Scientist: The target is a YopX protein domain-containing protein from Capnocytophaga, and the binder is a nanobody directed at a site made of strands and loops.

The target sequence is: MKPIDSRIKVDIDNDRIVDNDVVKLSREDFVIDYSGKKITLKEGMYVYLYTDDTDDKGDPSFIFSEGIVIKNPYGALTLFKWFCKLKGEIVYVNKNGEIW

The starting nanobody is: QVQLVESGGGVVQPGRSLRLSCAASGFTFSTYLLGWYRQAPGKQRELVARIFPGGSLKNYADSVKGRFTISRDNSKNTMYLQMNSLKPEDTAVYYCAAAGARTRLGEYDYWGQGTQVTVSS

Predicted complex (target, then binder):
């Protein structure tokens, strides 16, 4: 399982991960990962993602996902250039990166 | 061992409300992704709402957004679906489902038997 340091922040709340699993990545040709490193986006690139969450006790947690970078599939309806088609697994981890 | 049991379904008039419950046992409820799905006759089963283990991240189908509210009470091992402003199009069998902390989207470890909701005048 990839550590959070190399993961890209995405929002999976509402409408973005409902069985069709395409999430927004960037309006630019790059993103910044958790560690602050710049990643240049390219179609077909496999990327690792995270979303901030809180557990049932109110402590920080993360939802890890992953997938393939695709170009904007919606045309002029959005200013986002890059999206991710989610693949593989969804994993819930605590603040220490351990699976719940 | 593992059980998911839906309740709260029924026949109601358009514009009314229902609250569905999903009582769970046999697994660690608080660490599971939970969802409500529905299936109308002749249609594919579709996601209605999904709630992540933390309880604050939720997904809704466009057709129910603003009318339905998913929630969970980890102390009671129960998930809920508050269904307001019901329409005839909401008529279906409603299923609860649960997936562990490591899963593929759309793949659930456990499913309930379903509860019928019928909205008609």

Numbering runs sequentially along each chain, with no antibody scheme. What does the site look like?

Colleague: All the structures and binding outcomes here are computed, and none is measured. The target offers nonpolar side chains, including Ile12, Ile63, Ile90, Tyr92 and Trp100, among acidic ones such as Asp13, Asp53, Asp56 and Glu89. The nanobody meets them with all three CDR loops and some framework.

Scientist: The starting design is our running best. What comes of mutating its leucine 33 to alanine, glycine 100 to tryptophan and alanine 101 to tyrosine?

Colleague: Predicted binding is greatly reduced. All three original residues lie by target Tyr92: Leu33 in CDR1 rests against it, while in CDR3 Gly100 grazes it and Ala101 pairs with its backbone. The mutant cannot be placed reliably, so its contacts are unknown, but two new rings may crowd that pairing.

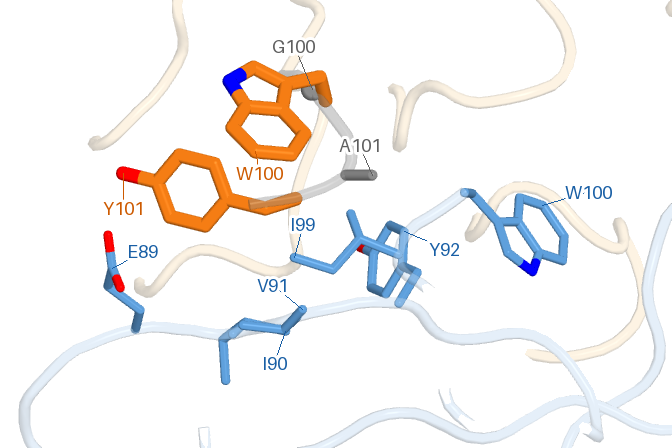
Alanine 101 to tyrosine and glycine 100 to tryptophan are overlaid on the earlier pose near target Tyr92 and Trp100, with old side chains gray, new ones orange and target residues blue. Each close-up shows one of several predicted models, with close polar atoms joined by dashes; the discussion ignores those that don't recur across predictions.

Scientist: What about threonine 103 to isoleucine with arginine 104 to glycine, in CDR3?

Colleague: That mutant underperforms the running best in silico. Binder Thr103 makes a backbone hydrogen bond with target Ile90, and Arg104 brushes target Gly88 and Glu89. No dependable pose emerges. Isoleucine could in principle keep the bond, but glycine may loosen the loop, and it removes a positive charge near an acid.

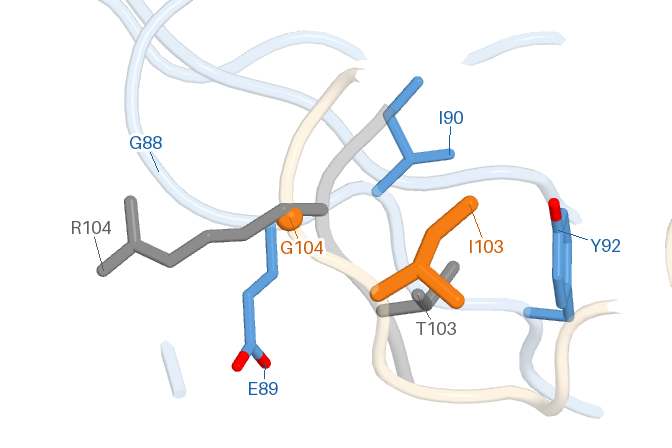
Threonine 103 to isoleucine and arginine 104 to glycine are shown with target Gly88, Glu89 and Ile90.

Scientist: And threonine 31 to tryptophan, arginine 50 to leucine and alanine 101 to methionine?

Colleague: By the model, this is far less likely to bind. In the running best, Thr31 in CDR1 leans on target Trp100, and Arg50 in CDR2 lightly touches target Ile17 and Val18. Extra bulk at binder positions 31 and 101 may fit poorly around target Trp100 and Tyr92, though the mutant's placement is too uncertain to tell.

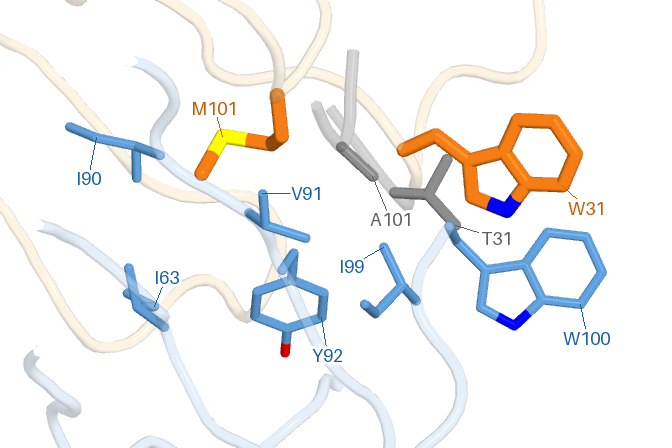
Alanine 101 to methionine and threonine 31 to tryptophan appear with target Tyr92, Ile99 and Trp100.

Scientist: How do leucine 33 to tryptophan, asparagine 59 to tryptophan and alanine 101 to phenylalanine fare?

Colleague: Predicted binding is reduced. Asn59 in CDR2 hydrogen-bonds to the backbone of target Ile12 and sits against target Asn14 and Val18. Tryptophan probably cannot copy that compact polar fit, and the other mutations add rings beside target Tyr92. There is no trustworthy pose to check this against.

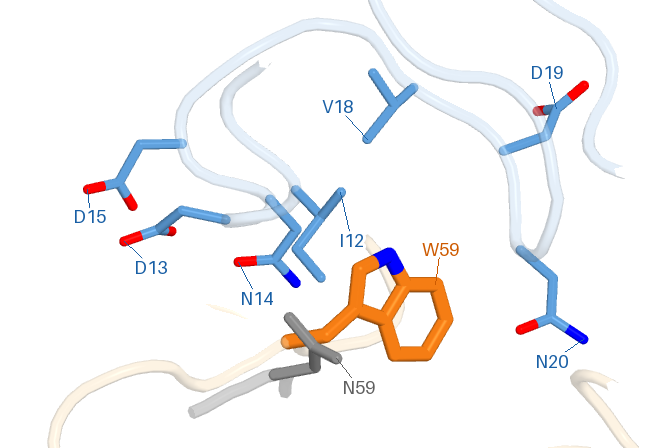
Asparagine 59 to tryptophan is shown with target Ile12, Asn14 and Val18.

Scientist: Suppose we combine threonine 31 to leucine, proline 53 to tyrosine and asparagine 59 to tryptophan?

Colleague: The mutant underperforms badly in silico. Binder Thr31 and Pro53, the latter in CDR2, both contact target Trp100, and Pro53 also meets target Tyr92. The new contacts are unresolved. Losing the hydrogen bond from binder Asn59 is again plausible, but neither mutant isolates it.

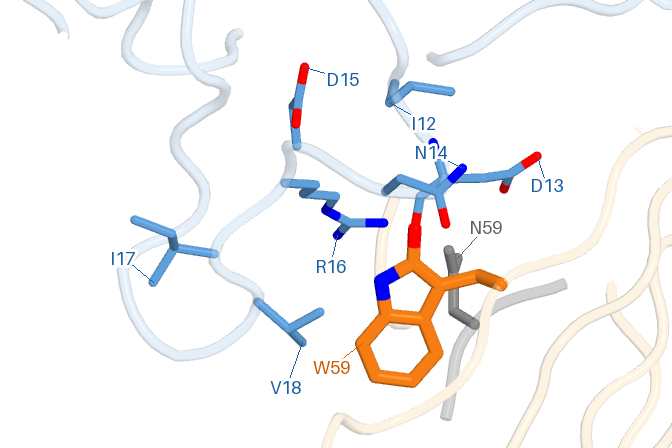
Asparagine 59 to tryptophan appears beside the target stretch from Ile12 to Val18.

Scientist: What of lysine 58 to methionine, alanine 101 to valine and arginine 102 to leucine?

Colleague: Predicted binding falls sharply. Lys58 in CDR2 holds target Asp13 and Asn14 through its backbone, while Arg102 in CDR3 lies against target Val91 and forms a salt bridge with target Glu89. The mutant has no clear placement. Leucine cannot make that bridge, and branched valine may disturb the neighbouring backbone pairing.

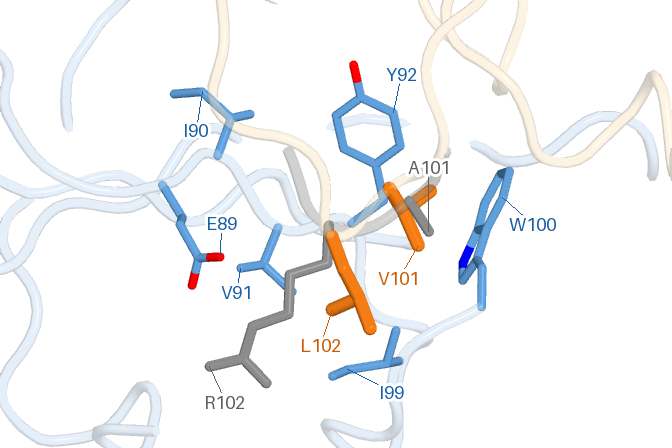
Alanine 101 to valine and arginine 102 to leucine are overlaid on the earlier pose near target Glu89, Val91 and Tyr92.

Scientist: And serine 30 to arginine, serine 56 to aspartate and arginine 104 to lysine?

Colleague: This mutant is much less likely to bind, by the model. The original contacts are all faint: Ser30 in CDR1 with target Asp56 and Trp100, Ser56 in CDR2 with target Asp53 and Thr54, and binder Arg104 with target Gly88 and Glu89. They explain little, and the new pose is uncertain, although the added aspartate could repel target Asp53.

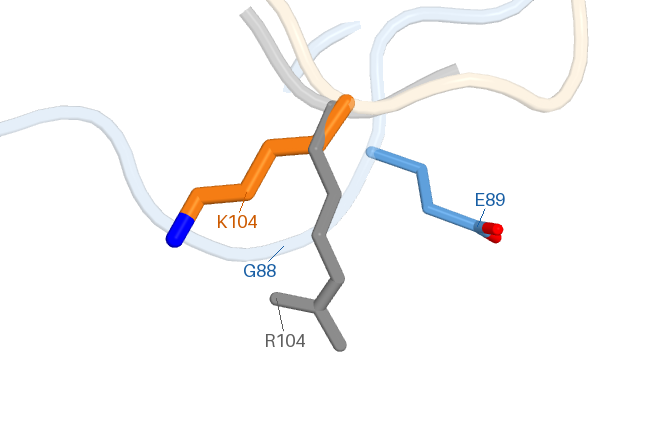
Arginine 104 to lysine is overlaid on the earlier pose beside target Gly88 and Glu89.

Scientist: What happens with serine 56 to leucine and leucine 57 to isoleucine?

Colleague: It underperforms in silico. Leu57 in CDR2 nestles against target Asp13 and Asp53, and no reliable pose shows what replaces those contacts. Isoleucine branches closer to the backbone and may fit differently, while leucine at binder position 56 offers the nearby acid no hydrogen bond.

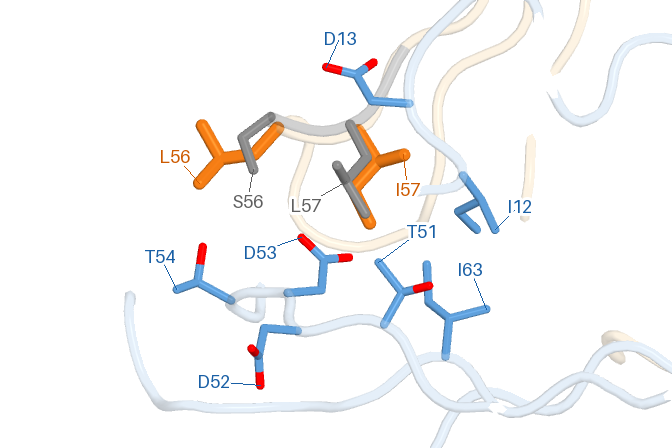
Leucine 57 to isoleucine and serine 56 to leucine are overlaid on the earlier pose near target Asp13, Asp53 and Thr54.

Scientist: How about arginine 50 to serine with phenylalanine 52 to leucine?

Colleague: Predicted binding is strongly reduced. The ring of Phe52 in CDR2 spans target Ile12, Ile63 and Tyr92. The mutant cannot be positioned with confidence, but leucine may cover that patch less well, and losing binder Arg50 removes a positive charge facing an acidic target.

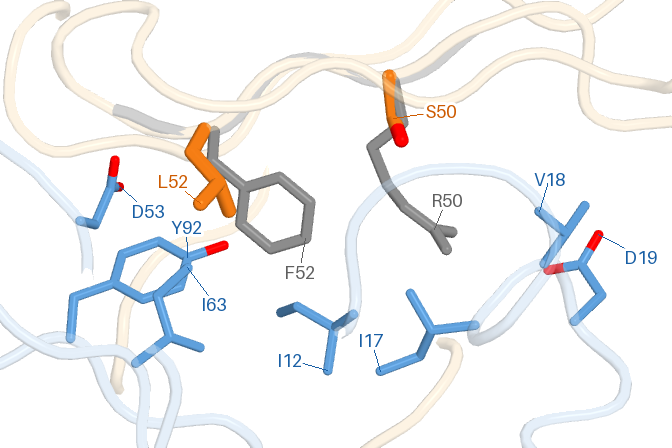
Phenylalanine 52 to leucine and arginine 50 to serine are overlaid on the earlier pose near target Ile12, Val18, Ile63 and Tyr92.

Scientist: And arginine 50 to valine, proline 53 to tryptophan and alanine 101 to aspartate?

Colleague: The model makes this far less likely to bind. Binder Pro53 and Ala101 both meet target Tyr92 in the running best, and their replacements have no settled contacts. Burying aspartate there could be costly, as could losing binder Arg50, but the three effects cannot be separated.

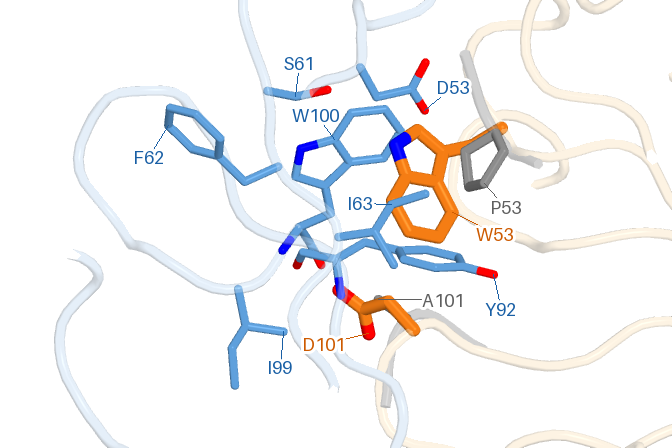
Proline 53 to tryptophan and alanine 101 to aspartate are overlaid on the earlier pose near target Ile63, Tyr92 and Trp100.

Scientist: What do serine 30 to arginine, serine 56 to arginine and alanine 101 to glycine do?

Colleague: Predicted binding is essentially unchanged. Where the serines only skim the surface, Arg30 forms a salt bridge with target Asp56 and Arg56 hydrogen-bonds to the backbone of target Asp52. Gly101 keeps the backbone pairing with target Tyr92. Elsewhere, binder Arg50 gains a salt bridge with target Asp21 and binder Leu57 reaches target Ile12, while binder Leu33 leaves target Tyr92. New contacts need not bring a net gain, and this mutant is not carried forward.

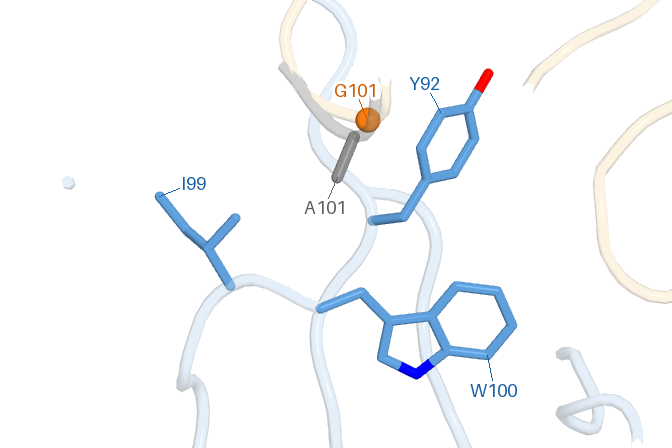
Alanine 101 to glycine is shown with target Tyr92, Ile99 and Trp100.

Scientist: What about phenylalanine 52 to lysine with arginine 104 to phenylalanine?

Colleague: In silico it underperforms by a wide margin. No credible pose emerges, but the chemistry looks mismatched at both places: a charge replaces the ring against target Ile12 and Ile63, and a ring replaces the charge near target Glu89.

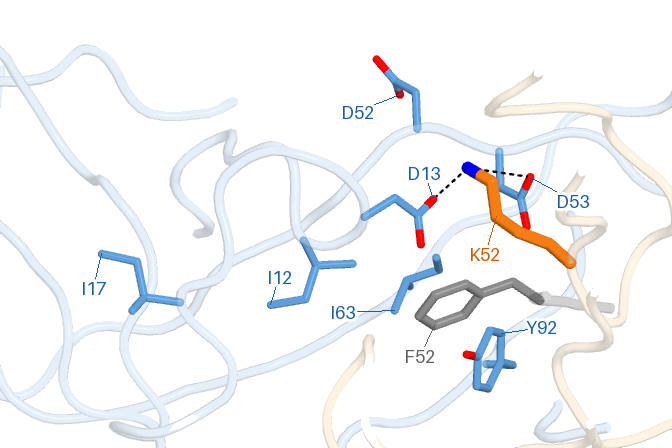
Phenylalanine 52 to lysine is shown with target Ile12, Ile63 and Tyr92.

Scientist: And leucine 33 to valine with alanine 101 to serine?

Colleague: Predicted binding drops steeply. Both original residues touch target Tyr92, and the new arrangement is undetermined. Binder Leu33 loses that contact in the Gly101 mutant without net harm, so suspicion falls on position 101, where every larger residue accompanies a loss. Tight space there remains an inference, since that position never changes alone.

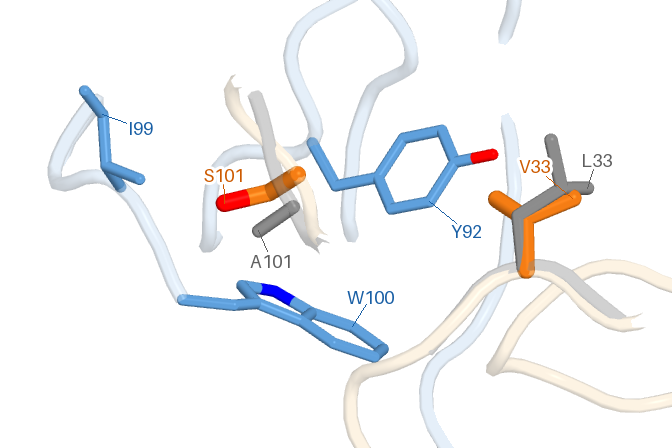
Alanine 101 to serine and leucine 33 to valine are overlaid on the earlier pose near target Tyr92 and Trp100.

Scientist: How does phenylalanine 52 to methionine with arginine 104 to histidine fare?

Colleague: It is far less likely to bind, by the model, and its contacts cannot be assigned. Methionine is nonpolar but lacks the flat ring that meets target Ile12, Ile63 and Tyr92. Together with leucine and lysine, this suggests binder position 52 prefers an aromatic, although each of those mutants also gives up an arginine.

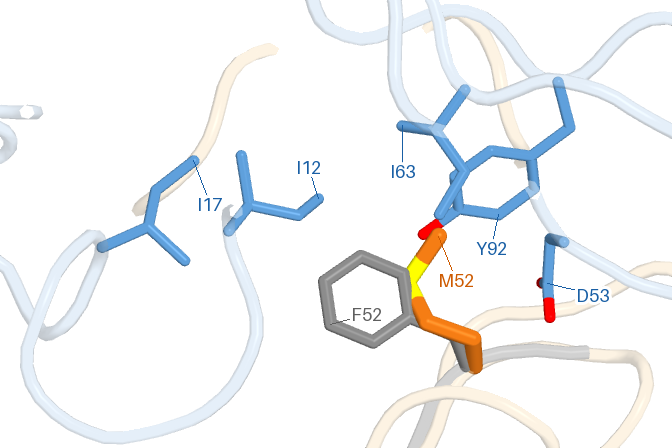
Phenylalanine 52 to methionine is overlaid on the earlier pose near target Ile12, Ile63 and Tyr92.

Scientist: What about serine 30 to arginine with proline 53 to tryptophan?

Colleague: Predicted binding is greatly improved, and this becomes the running best. Arg30 turns serine's glancing contacts into salt bridges with target Asp55 and Asp56 and a close fit against target Trp100, despite the like charge of target Lys57 nearby. Where proline meets target Tyr92 and Trp100, Trp53 covers target Ile63, Ile90 and Tyr92, plausibly burying more nonpolar surface. Binder Leu33 and Phe52 lose touch with target Tyr92, while binder Leu57, Tyr60 and Arg104 settle against target Ile12, Asn14 and Glu89, respectively.

Neither mutation can take sole credit. Each also appears in a mutant that underperforms badly, so the accompanying mutations matter.

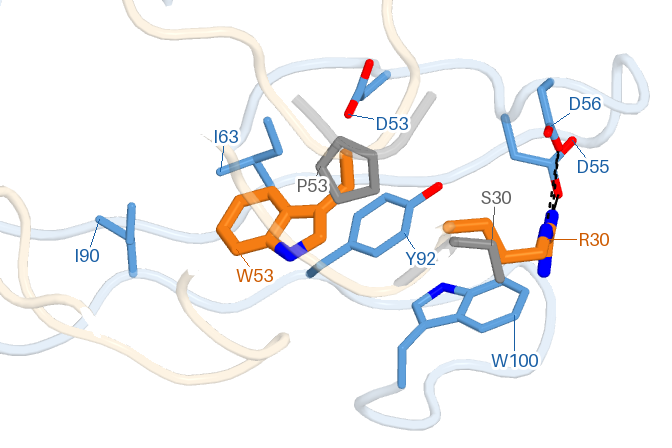
Proline 53 to tryptophan and serine 30 to arginine are shown with target Asp55, Asp56, Ile63, Ile90, Tyr92 and Trp100.

Scientist: On that background, what comes of threonine 31 to serine, phenylalanine 52 to tyrosine and leucine 57 to histidine?

Colleague: The mutant far outperforms the running best in silico, and all three mutations are kept. Ser31 preserves threonine's contact with target Trp100. Tyr52 keeps a ring against target Ile12 and Ile63 and adds target Ile90. Leu57 in the running best touches target Ile12 and Asp53; His57 retains both, extends to target Asp13, Thr51 and Ile63, and hydrogen-bonds to target Asp13 and the backbone of target Asp52. A polar ring seems suited to this border between nonpolar and acidic surface, though its contribution is not isolated.

Binder Ser56 also gains a hydrogen bond to target Asp53, and binder Lys65 one to the backbone of target Asp15. In exchange, binder Lys58 loses its backbone bond with target Asn14, and binder Tyr60 and Ala101 ease away from target Asn14 and Trp100, respectively.

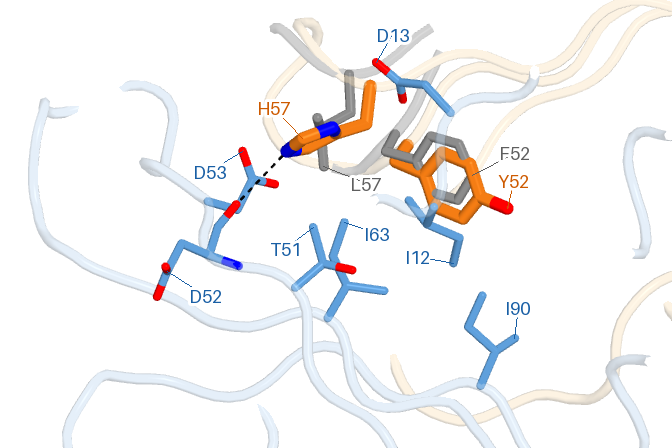
Leucine 57 to histidine and phenylalanine 52 to tyrosine are shown with target Ile12, Asp13, Asp52, Ile63 and Ile90.

Scientist: Which design is best overall?

Colleague: The one carrying Arg30, Ser31, Tyr52, Trp53 and His57. Its modelled interface is confident, and its predicted binding is greatly improved over the start.

Its sequence is: QVQLVESGGGVVQPGRSLRLSCAASGFTFRSYLLGWYRQAPGKQRELVARIYWGGSHKNYADSVKGRFTISRDNSKNTMYLQMNSLKPEDTAVYYCAAAGARTRLGEYDYWGQGTQVTVSS

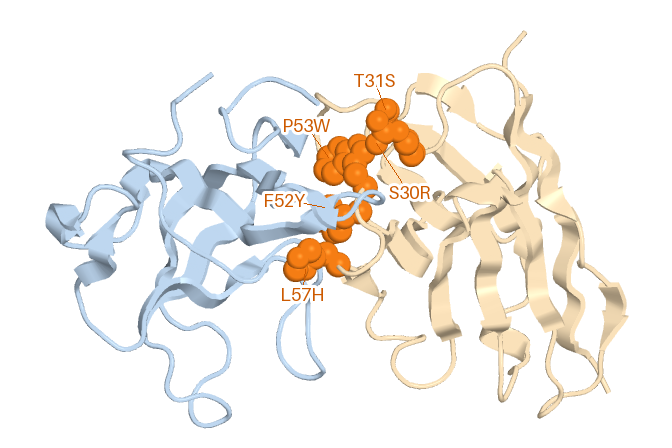
The whole final complex is shown with the target pale blue, the binder pale orange and the side chains that differ from the start as orange spheres.

Scientist: So what does this target want from a binder?

Colleague: The predictions favor aromatic side chains in CDR2, with Tyr52 and Trp53 covering target Ile12, Ile63, Ile90, Val91 and Tyr92. Around them they favor partners for the acids: binder His57 for target Asp13, binder Ser56 for target Asp53, binder Arg30 for target Asp56, and binder Arg102 for target Glu89. They also favor a small residue at binder position 31, keeping binder Asn59 against the backbone of target Ile12, and preserving the backbone pairing of binder Ala101 and Thr103 with target Tyr92 and Ile90.

On the binder, they disfavor anything larger than alanine at 101, a nonaromatic residue at 52, tryptophan at 59, and aspartate or leucine at 56. Mutants that replace binder Leu33, Arg50 or Arg104 also consistently underperform. Every mutant combines mutations, so these preferences are inferred from combinations and remain predictions.